Target, the YqcC-like domain-containing protein from Ferrimonas balearica (possibly one domain of it): MPHSAPISVTLDAIEHAMKVAGLWQTVPPSPEALASSQPFCCDTLTFEQWCQWILLPRLRALLDAGMPLPGNAAMAPMGEEMWRGRPECEPVLEQLRLLDNQLSGTPE
Starting binder, a 78-residue minibinder: PKSKEEVAIELLELLALHSHWGKFFPGYAKWVIDVMIQYLPEEERERIRRKVENMSDEEIEEAVKEVLEELKEYLKSQ

Modelled complex:
């Protein structure tokens, strides 16, 4: 449990930064996009939609249930590519880099 | 109200449905299996670990569904 509280703070910071950057939507994607039988999120959701509607809720649910979180996270590189040239998104990228590090574990 | 195990199984079912997480979490399907087997007896955990150890990422994604069904059967029999 030693890392769950810092991670939840980072998830909240991602949400806040996404709202400030104009990436947060109030209308959800279609049920078909969210429950796609295809394994690829990139075909049905934008990266910011995946963050908002899949990633954040799922990580929060795992934390709330006391379950392990996935490791080897590499989400920030996608954001760097998709949001290139949008300085308003830099605070989101900062939090995604932190989340990637938190989920991947720090070197011992 | 649902038990902690019931909530965990429901979350694992959702994780098994969203294999696209693997683009952002290399080894994601293996991780899902590693979480699921914690609810199984030690001998079964080791059997599944050995089986999955040599699988490709695509084979592991298929194995997730099989292990989920094994877990559901085990918990039902308890």
């Amino acid at each position: 449990m030693p890392h769950s509280a810092p991670i939840s703070v980072t998830l909240d910071a991602i949400e806040h930064a996404m709202k400030v950057a104009g990436l947060w939507q109030t209308v959800p994607p279609s049920p078909e996009a969210l429950a796609s039988s295809q394994p690829f999120c990139c075909d049905t959701l934008t990266f910011e939609q995946w963050c908002q509607w899949i990633l954040l809720p799922r990580l929060r649910a795992l934390l709330d249930a006391g379950m392990p979180l996935p490791g080897n996270a590499a989400m920030a590189p996608m954001g760097e590519e998709m949001w290139r040239g949008r300085p308003e998104c830099e605070p989101v990228l900062e939090q995604l880099r932190l989340l990637d590090n938190q989920l991947s574990g720090t070197p011992e | 109200p649902k038990s902690k195990e019931e909530v965990a199984i429901e979350l694992l079912e959702l994780l098994a449905l969203h294999s696209h997480w693997g683009k952002f979490f290399p080894g994601y399907a293996k991780w899902v299996i590693d979480v699921m087997i914690q609810y199984l007896p030690e001998e079964e955990r080791e059997r599944i670990r050995r089986k999955v150890e040599n699988m490709s990422d695509e084979e592991i994604e298929e194995a997730v569904k099989e292990v989920l069904e094994e877990l559901k059967e085990y918990l039902k029999s308890q």

Q: What does the binding site look like?

A: It is a mostly greasy surface. Target helices supply Phe47, Trp50, Ile54, Leu55, Leu59, Ala61, Leu62, Ala65, Met75, Met78 and Leu103, with Arg58 as the one charged residue. Target loops add Ser37, Gln38 and Phe40 on one side, and the stretch from Met67 to Ala74 on the other.

Q: How does the starting binder sit on it?

A: Helix 1 of the binder lays Ala8, Leu11, Leu12 and Leu15 against the target's Met67, Leu62 and neighbors, while binder Leu14 rests on target Arg58. Binder Trp21 and Phe24, on helix 2, cover target Trp50 and the residues around it. Binder Phe25, in the loop that follows, reaches target Leu55, Pro70, Ala73, Met75 and Leu103. On helix 3, binder Trp31 lies over target Pro68, Leu69 and Pro70.

Q: How are the variants judged?

A: Entirely by computer: a model predicts each complex and how well it should bind, and neither the structures nor the outcomes are measured. Each variant is compared with the baseline, meaning the best design so far.

## Variant 1: Leu15→Glu/Ser19→Phe

Q: What happens when Leu15 on helix 1 becomes Glu and Ser19, at the start of helix 2, becomes Phe?

A: This pair ranks worse than the baseline. Glu15 forms a salt bridge with target Arg58 but gives up Leu15's packing on target Leu62. Phe19 finds no steady partner, whereas Ser19 touches target Pro39. Binder His18 also loses its hydrogen bond to Arg58. The new charge pair perhaps does not repay the lost greasy contact, though the two changes cannot be separated. The baseline stays.

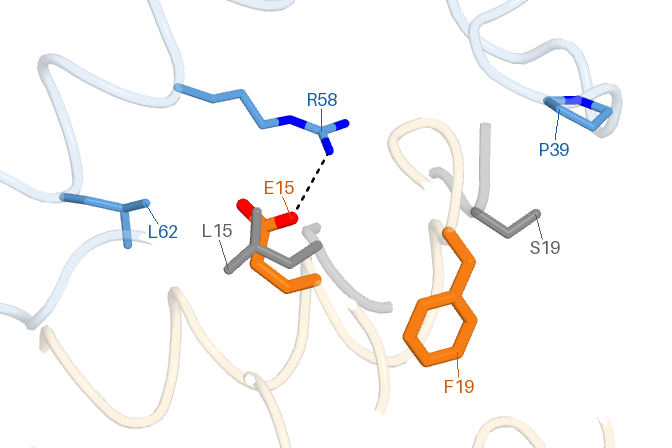
Leu15→Glu/Ser19→Phe near target Pro39, Arg58 and Leu62, with the old side chains in gray, the new ones in orange and the target's residues in blue. Only one of the repeated predictions is pictured each time, with dashes for its possible hydrogen bonds; some don't hold up in repeat predictions, and the text doesn't count them.

## Variant 2: Trp31→Tyr

Q: Can Tyr stand in for Trp31 on helix 3?

A: The change is predicted to impair binding severely, and the baseline is kept. Trp31 packs on target Pro68, Leu69 and Pro70, and its side chain hydrogen-bonds to the backbone of Leu69. Tyr31 cannot be placed with confidence, so its contacts are unknown. One plausible reason is size: Tyr has a smaller aromatic side chain to spread over this loop.

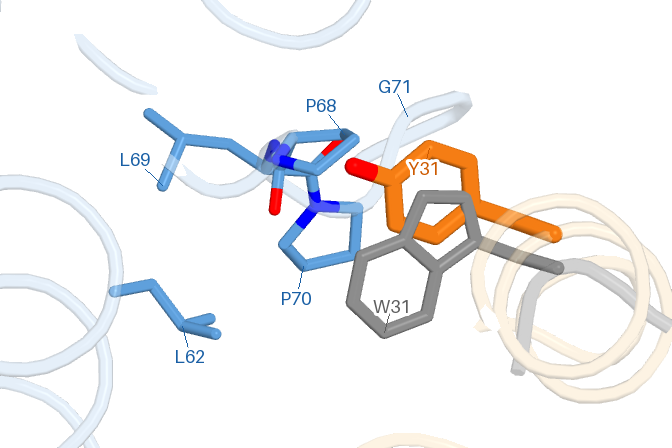
Trp31→Tyr, laid onto the earlier design's pose, with target Leu62, Pro68, Leu69, Pro70 and Gly71.

## Variant 3: Phe24→Met

Q: What does Met do in place of Phe24 on helix 2?

A: It is a poorer predicted binder than the baseline, which stays. Phe24 packs on target Phe47, Trp50, Met75 and Met78, and shares a backbone-to-backbone hydrogen bond with target Ala74. Met24 keeps only Met78. Met is greasy too, so the loss may reflect the missing aromatic ring.

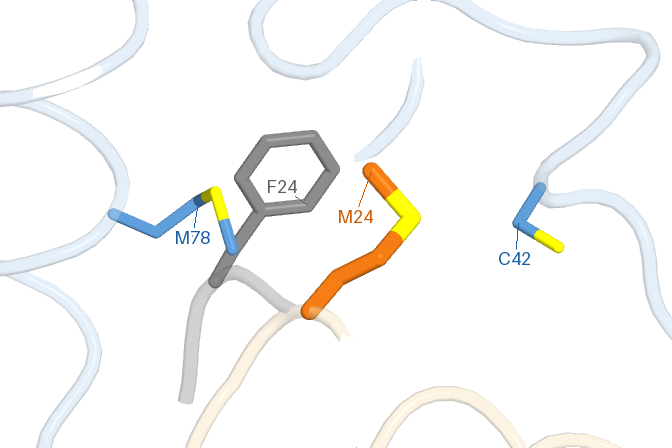
Phe24→Met, with the old binder laid onto the new pose, beside target Cys42 and Met78.

## Variant 4: Leu11→Ile

Q: How does Ile compare with Leu at position 11, on helix 1?

A: Ile ranks better, and the baseline now carries Ile11. Both side chains pack on the same target residues, Ala61, Leu62 and Met67, so the contacts do not explain the gain. The two are equally greasy and differ only in shape, which might allow a slightly better fit.

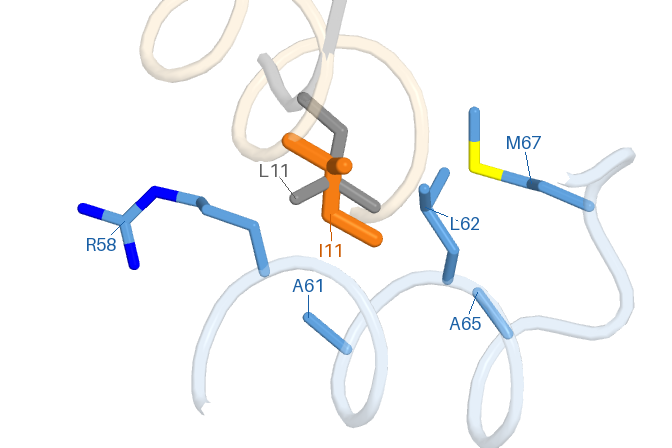
Leu11→Ile beside target Arg58, Ala61, Leu62, Ala65 and Met67.

## Variant 5: Ala8→Ile/His20→Ile

Q: What if Ala8 on helix 1 and His20 on helix 2 both become Ile?

A: Predicted binding is reduced, so neither change is kept. Ile8 touches target Met67, just as Ala8 does. Ile20 packs on target Trp50, where His20 only grazes target Cys42. On paper that is a gain, so the contacts leave the result unexplained, and the pair does not show which change is responsible.

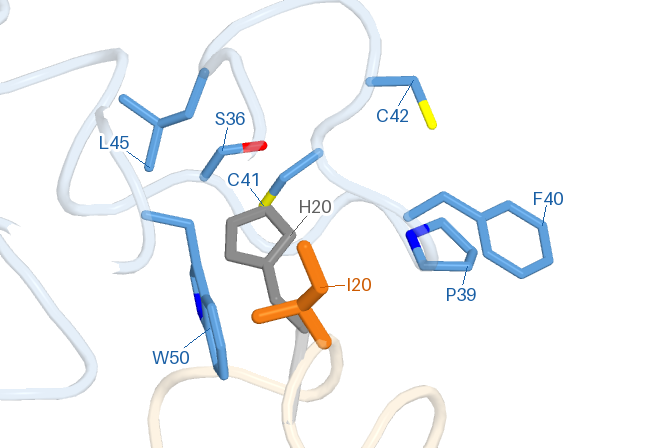
His20→Ile with target Ser36, Pro39, Phe40, Cys41, Cys42, Leu45 and Trp50.

## Variant 6: Phe24→Ile

Q: Does a branched side chain, Ile, work at position 24?

A: The model expects it to be highly damaging, and the baseline is unchanged. Phe24's contacts with target Phe47, Trp50, Met75 and Met78 have no reliable replacement, because Ile24 has no trustworthy placement. Ile is smaller than Phe and has no ring, which may leave this aromatic and Met-rich pocket underfilled.

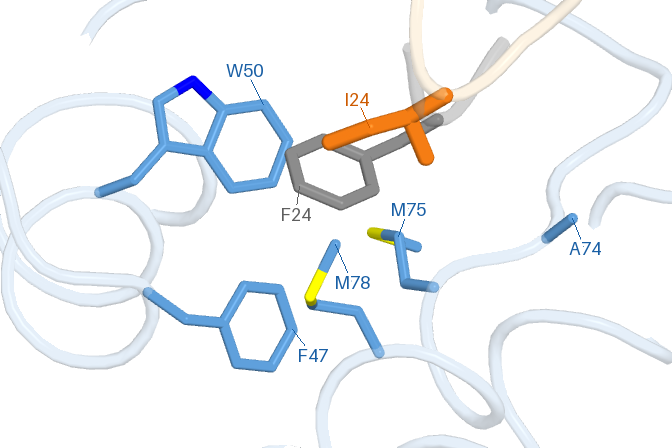
Phe24→Ile, laid onto the earlier design's pose, with target Phe47, Trp50, Ala74, Met75 and Met78.

## Variant 7: Leu14→Trp

Q: What follows from putting Trp at position 14, on helix 1?

A: This variant ranks far worse and is dropped. Leu14 packs on target Arg58, while the position of Trp14 is too uncertain to read. A likely guess is bulk: Trp is much larger than Leu and may not fit between the helix and the target.

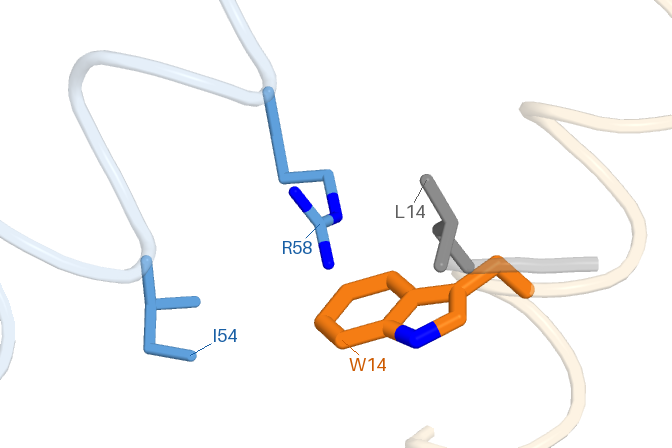
Leu14→Trp beside target Ile54 and Arg58.

## Variant 8: His18→Asp/His20→Met

Q: What happens when both His residues change, His18 in the loop to Asp and His20 on helix 2 to Met?

A: Together they are predicted to improve binding, and both join the baseline. His18 packs on target Ile54, and its side chain hydrogen-bonds to the backbone of target Leu34; Asp18 instead hydrogen-bonds to target Trp50. Met20 also packs on Trp50, where His20 only brushes target Cys42. A greasy Met plausibly suits that aromatic surface, but the credit belongs to the pair.

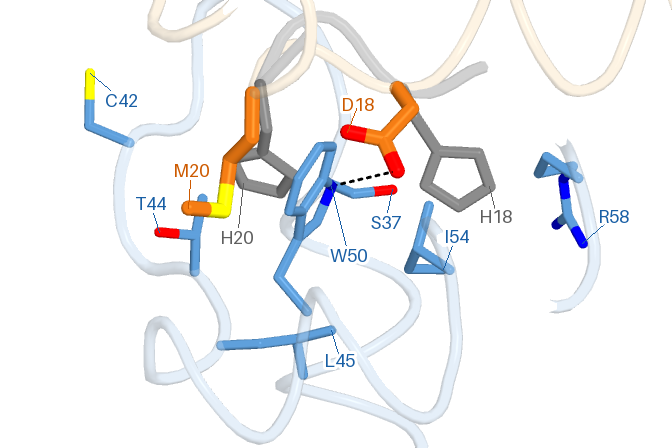
His18→Asp/His20→Met with target Ser37, Cys42, Thr44, Leu45, Trp50, Ile54 and Arg58.

## Variant 9: Pro26→Gly

Q: What does Gly do in place of Pro26, in the loop after helix 2?

A: Predicted binding is improved, and Gly26 enters the baseline. Pro26 packs on target Asn72. Gly26 instead forms a backbone-to-backbone hydrogen bond with Asn72, and its backbone makes another hydrogen bond to the same residue. Gly has no rigid ring, which may let the loop come close enough for this. Elsewhere, binder Met20 and Phe24 now also reach target Phe40, and the backbone of binder Leu14 hydrogen-bonds to target Arg58.

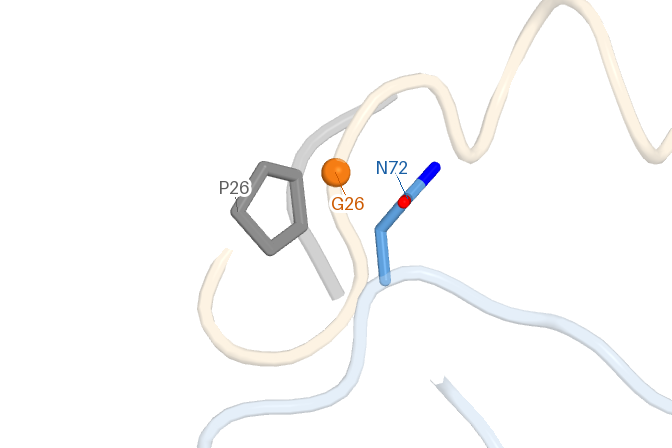
Pro26→Gly beside target Asn72.

## Variant 10: Leu14→Asp

Q: Can position 14 on helix 1 take an acidic residue, Asp?

A: The change is predicted to be tolerated: it ranks about level with the baseline, which stays as it is. Asp14 keeps both of Leu14's contacts with target Arg58, the packing and the backbone hydrogen bond. An acidic side chain is at least compatible in charge with a nearby Arg, though no salt bridge appears in the model.

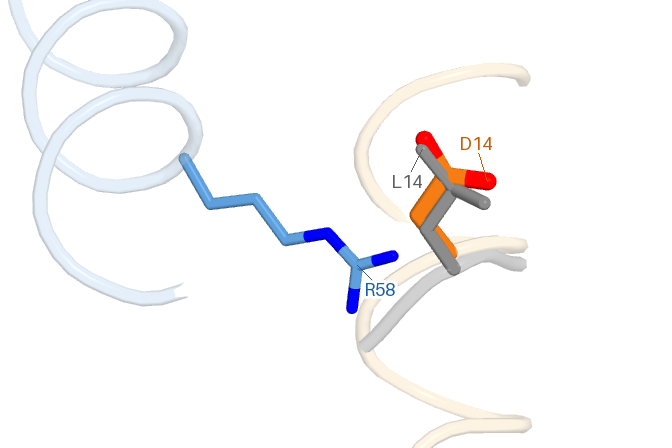
Leu14→Asp beside target Arg58.

## Variant 11: Trp21→Phe

Q: Is Phe a workable substitute for Trp21 on helix 2?

A: Predicted binding is essentially unchanged, and the baseline keeps Trp21. Phe21 still packs on target Trp50, Leu55 and Arg58 but no longer touches target Ile54, Leu59 or Pro70. An aromatic ring on the central residues may be enough here, even a smaller one.

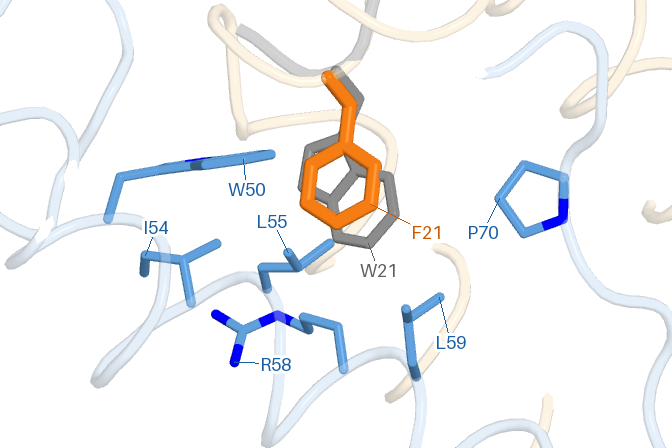
Trp21→Phe with target Trp50, Ile54, Leu55, Arg58, Leu59 and Pro70.

## Variant 12: Leu14→Asp/Phe24→Ile

Q: What if Asp14 is combined with Ile at position 24?

A: The combination is a poorer predicted binder and is not adopted. Asp14 by itself is neutral in this same baseline, so the loss points to Ile24. That residue still packs on target Trp50, Met75 and Met78 and keeps the backbone hydrogen bond with target Ala74, but it loses target Phe40 and Phe47. Without a ring, Ile probably covers the aromatic side of the pocket less well.

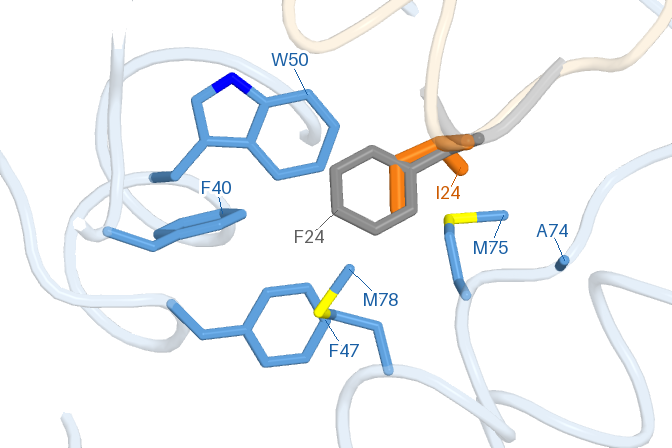
Phe24→Ile with target Phe40, Phe47, Trp50, Ala74, Met75 and Met78.

## Variant 13: Met20→Gln

Q: Does position 20 on helix 2 accept a polar residue, Gln?

A: It does, as far as the model can tell: the variant ranks about the same, and Met20 remains in the baseline. Met20 packs on target Phe40 and Trp50, whereas Gln20 only skims target Gln38. Losing those contacts at so little predicted cost suggests that they contribute modestly.

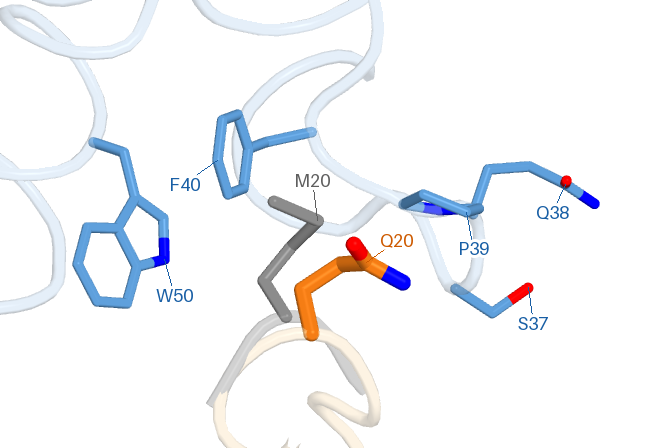
Met20→Gln with target Ser37, Gln38, Pro39, Phe40 and Trp50.

## Variant 14: Ile11→Trp/Phe25→Gln

Q: What becomes of the design with Trp at position 11 on helix 1 and Gln at position 25 in the loop?

A: This pair is predicted to be very damaging, and the baseline holds. Ile11 packs on target Ala61, Leu62 and Met67; Phe25 packs on target Leu55, Pro70, Ala73, Met75 and Leu103. Neither replacement can be located with confidence. An oversized ring at 11 and a polar group in a greasy pocket at 25 are both plausible causes, and nothing here separates them.

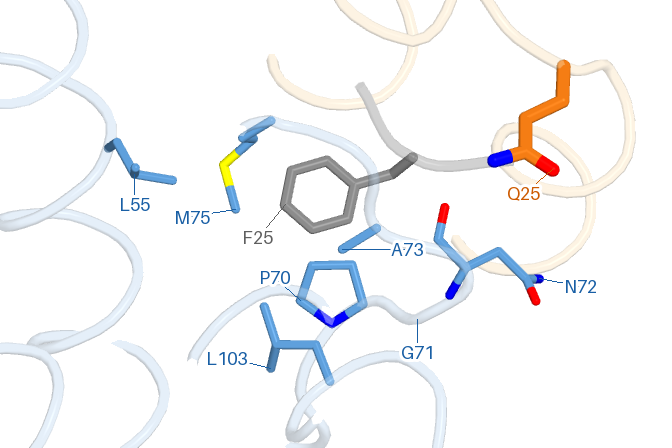
Phe25→Gln, laid onto the earlier design's pose, with target Leu55, Pro70, Gly71, Asn72, Ala73, Met75 and Leu103.

## Variant 15: Leu12→Tyr

Q: How does Tyr fare at position 12 on helix 1?

A: It ranks far worse, and Leu12 stays. Tyr12 actually gains a contact, packing on target Leu62 as well as Met67. Its neighbors lose theirs, however: binder Ile11 comes off Met67, binder Leu15 off Leu62, and binder Phe24 off target Phe40. The larger side chain may be crowding the others out.

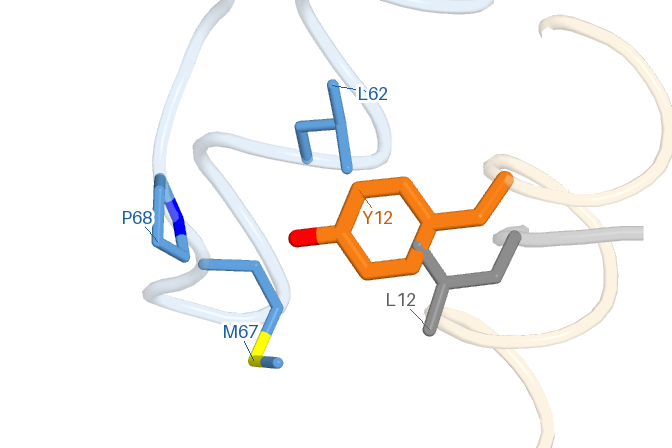
Leu12→Tyr with target Leu62, Met67 and Pro68.

## Variant 16: Phe24→Tyr/Phe25→Met

Q: Can the neighboring Phe24 and Phe25 become Tyr and Met?

A: Predicted binding is strongly reduced, and the baseline is retained. Tyr24 keeps most of Phe24's contacts, including the backbone hydrogen bond with target Ala74, but loses target Phe40. Met25 still packs on target Pro70, Ala73 and Met75 but drops Leu55 and Leu103. Tyr's added hydroxyl and Met's missing ring are both possible culprits, and the pair cannot tell them apart.

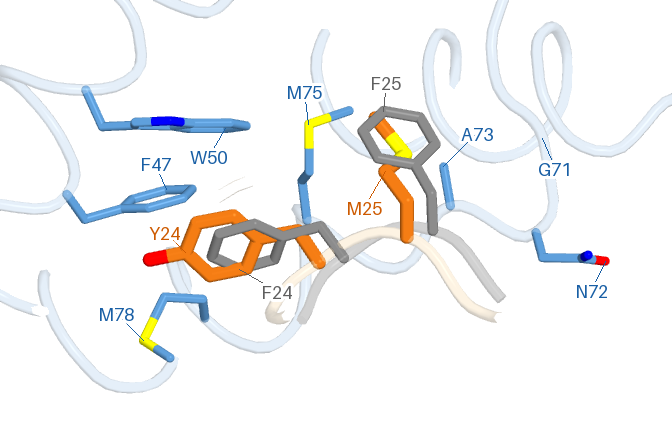
Phe24→Tyr/Phe25→Met with target Phe47, Trp50, Gly71, Asn72, Ala73, Met75 and Met78.

## Variant 17: Asp18→Asn/Phe24→Gly

Q: What is the effect of Asn at position 18 in the loop together with Gly at position 24 on helix 2?

A: The model rates this variant far worse, so the baseline does not move. In the baseline, Asp18 forms a salt bridge with target Arg58, and Phe24 fills its pocket. Neither new residue has a dependable position. Asn carries no charge to pair with Arg58, and Gly has no side chain to pack; either loss could matter, and their shares are unknown.

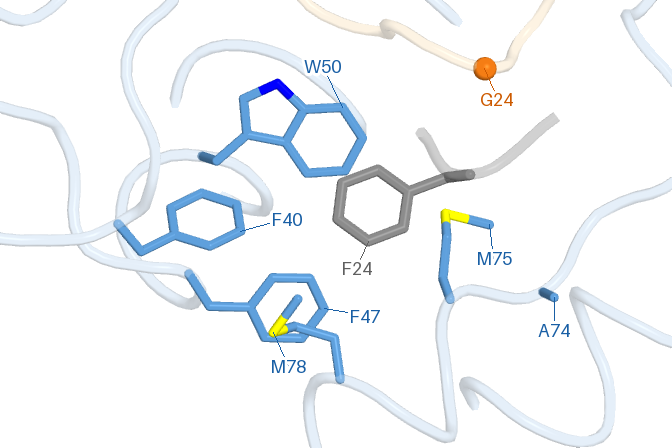
Phe24→Gly, laid onto the earlier design's pose, with target Phe40, Phe47, Trp50, Ala74, Met75 and Met78.

## Variant 18: Ile11→Lys

Q: What does a charged residue, Lys, do at position 11 on helix 1?

A: It is predicted to be heavily damaging, and Ile11 is kept. Lys11 packs on target Ala65 and Met67 but loses Ala61 and Leu62, and binder Phe24 drops target Phe40. Burying a positive charge against such a greasy patch is probably costly.

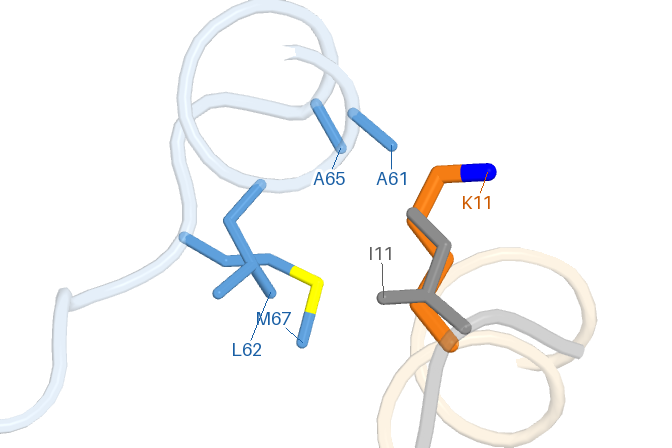
Ile11→Lys with target Ala61, Leu62, Ala65 and Met67.

## The final design

Q: Which design is best overall?

A: The baseline reached with Pro26→Gly is never overtaken. It differs from the start by Leu11→Ile, His18→Asp, His20→Met and Pro26→Gly, and it is predicted to bind far better than the starting design, with a confidently modelled interface.

Final binder: PKSKEEVAIEILELLALDSMWGKFFGGYAKWVIDVMIQYLPEEERERIRRKVENMSDEEIEEAVKEVLEELKEYLKSQ

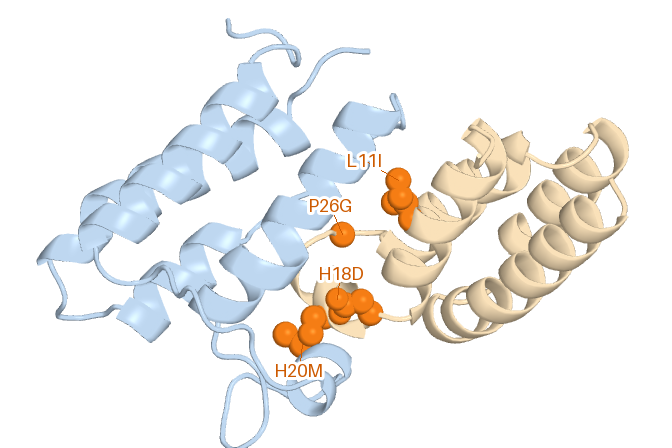
The whole final complex, with the target in pale blue, the binder in pale orange and the side chains that differ from the start as orange spheres.

## What this target wants from a binder

Q: Which positions carry the interface, and what does each need?

A: The predictions favor Phe at position 24 above all: Met and Ile both rank worse there, and Tyr and Gly appear only in pairs that fall far behind. Position 31 favors Trp over Tyr. Position 11 wants a compact greasy residue, with Ile ahead of Leu and Lys strongly disfavored. Position 12 favors Leu over the bulkier Tyr. Phe25 looks valuable from its many contacts, but its replacements are tested only alongside other changes.

Q: Where is there freedom?

A: Position 21 accepts Trp or Phe, position 14 accepts Leu or Asp but not Trp, and position 20 accepts Met or Gln. Gly at 26 is favored over Pro, alongside new backbone hydrogen bonds to target Asn72. Asp at 18 is promising opposite target Arg58, though its benefit is seen only together with Met20.

Q: What should a designer avoid?

A: The predictions speak against trimming the aromatic residues at 24 and 31, placing a charge at position 11, and forcing large rings into helix 1 at 12 or 14. They also caution against counting contacts alone: Tyr12 gains one and ranks far worse, while Gln20 loses two and ranks about the same.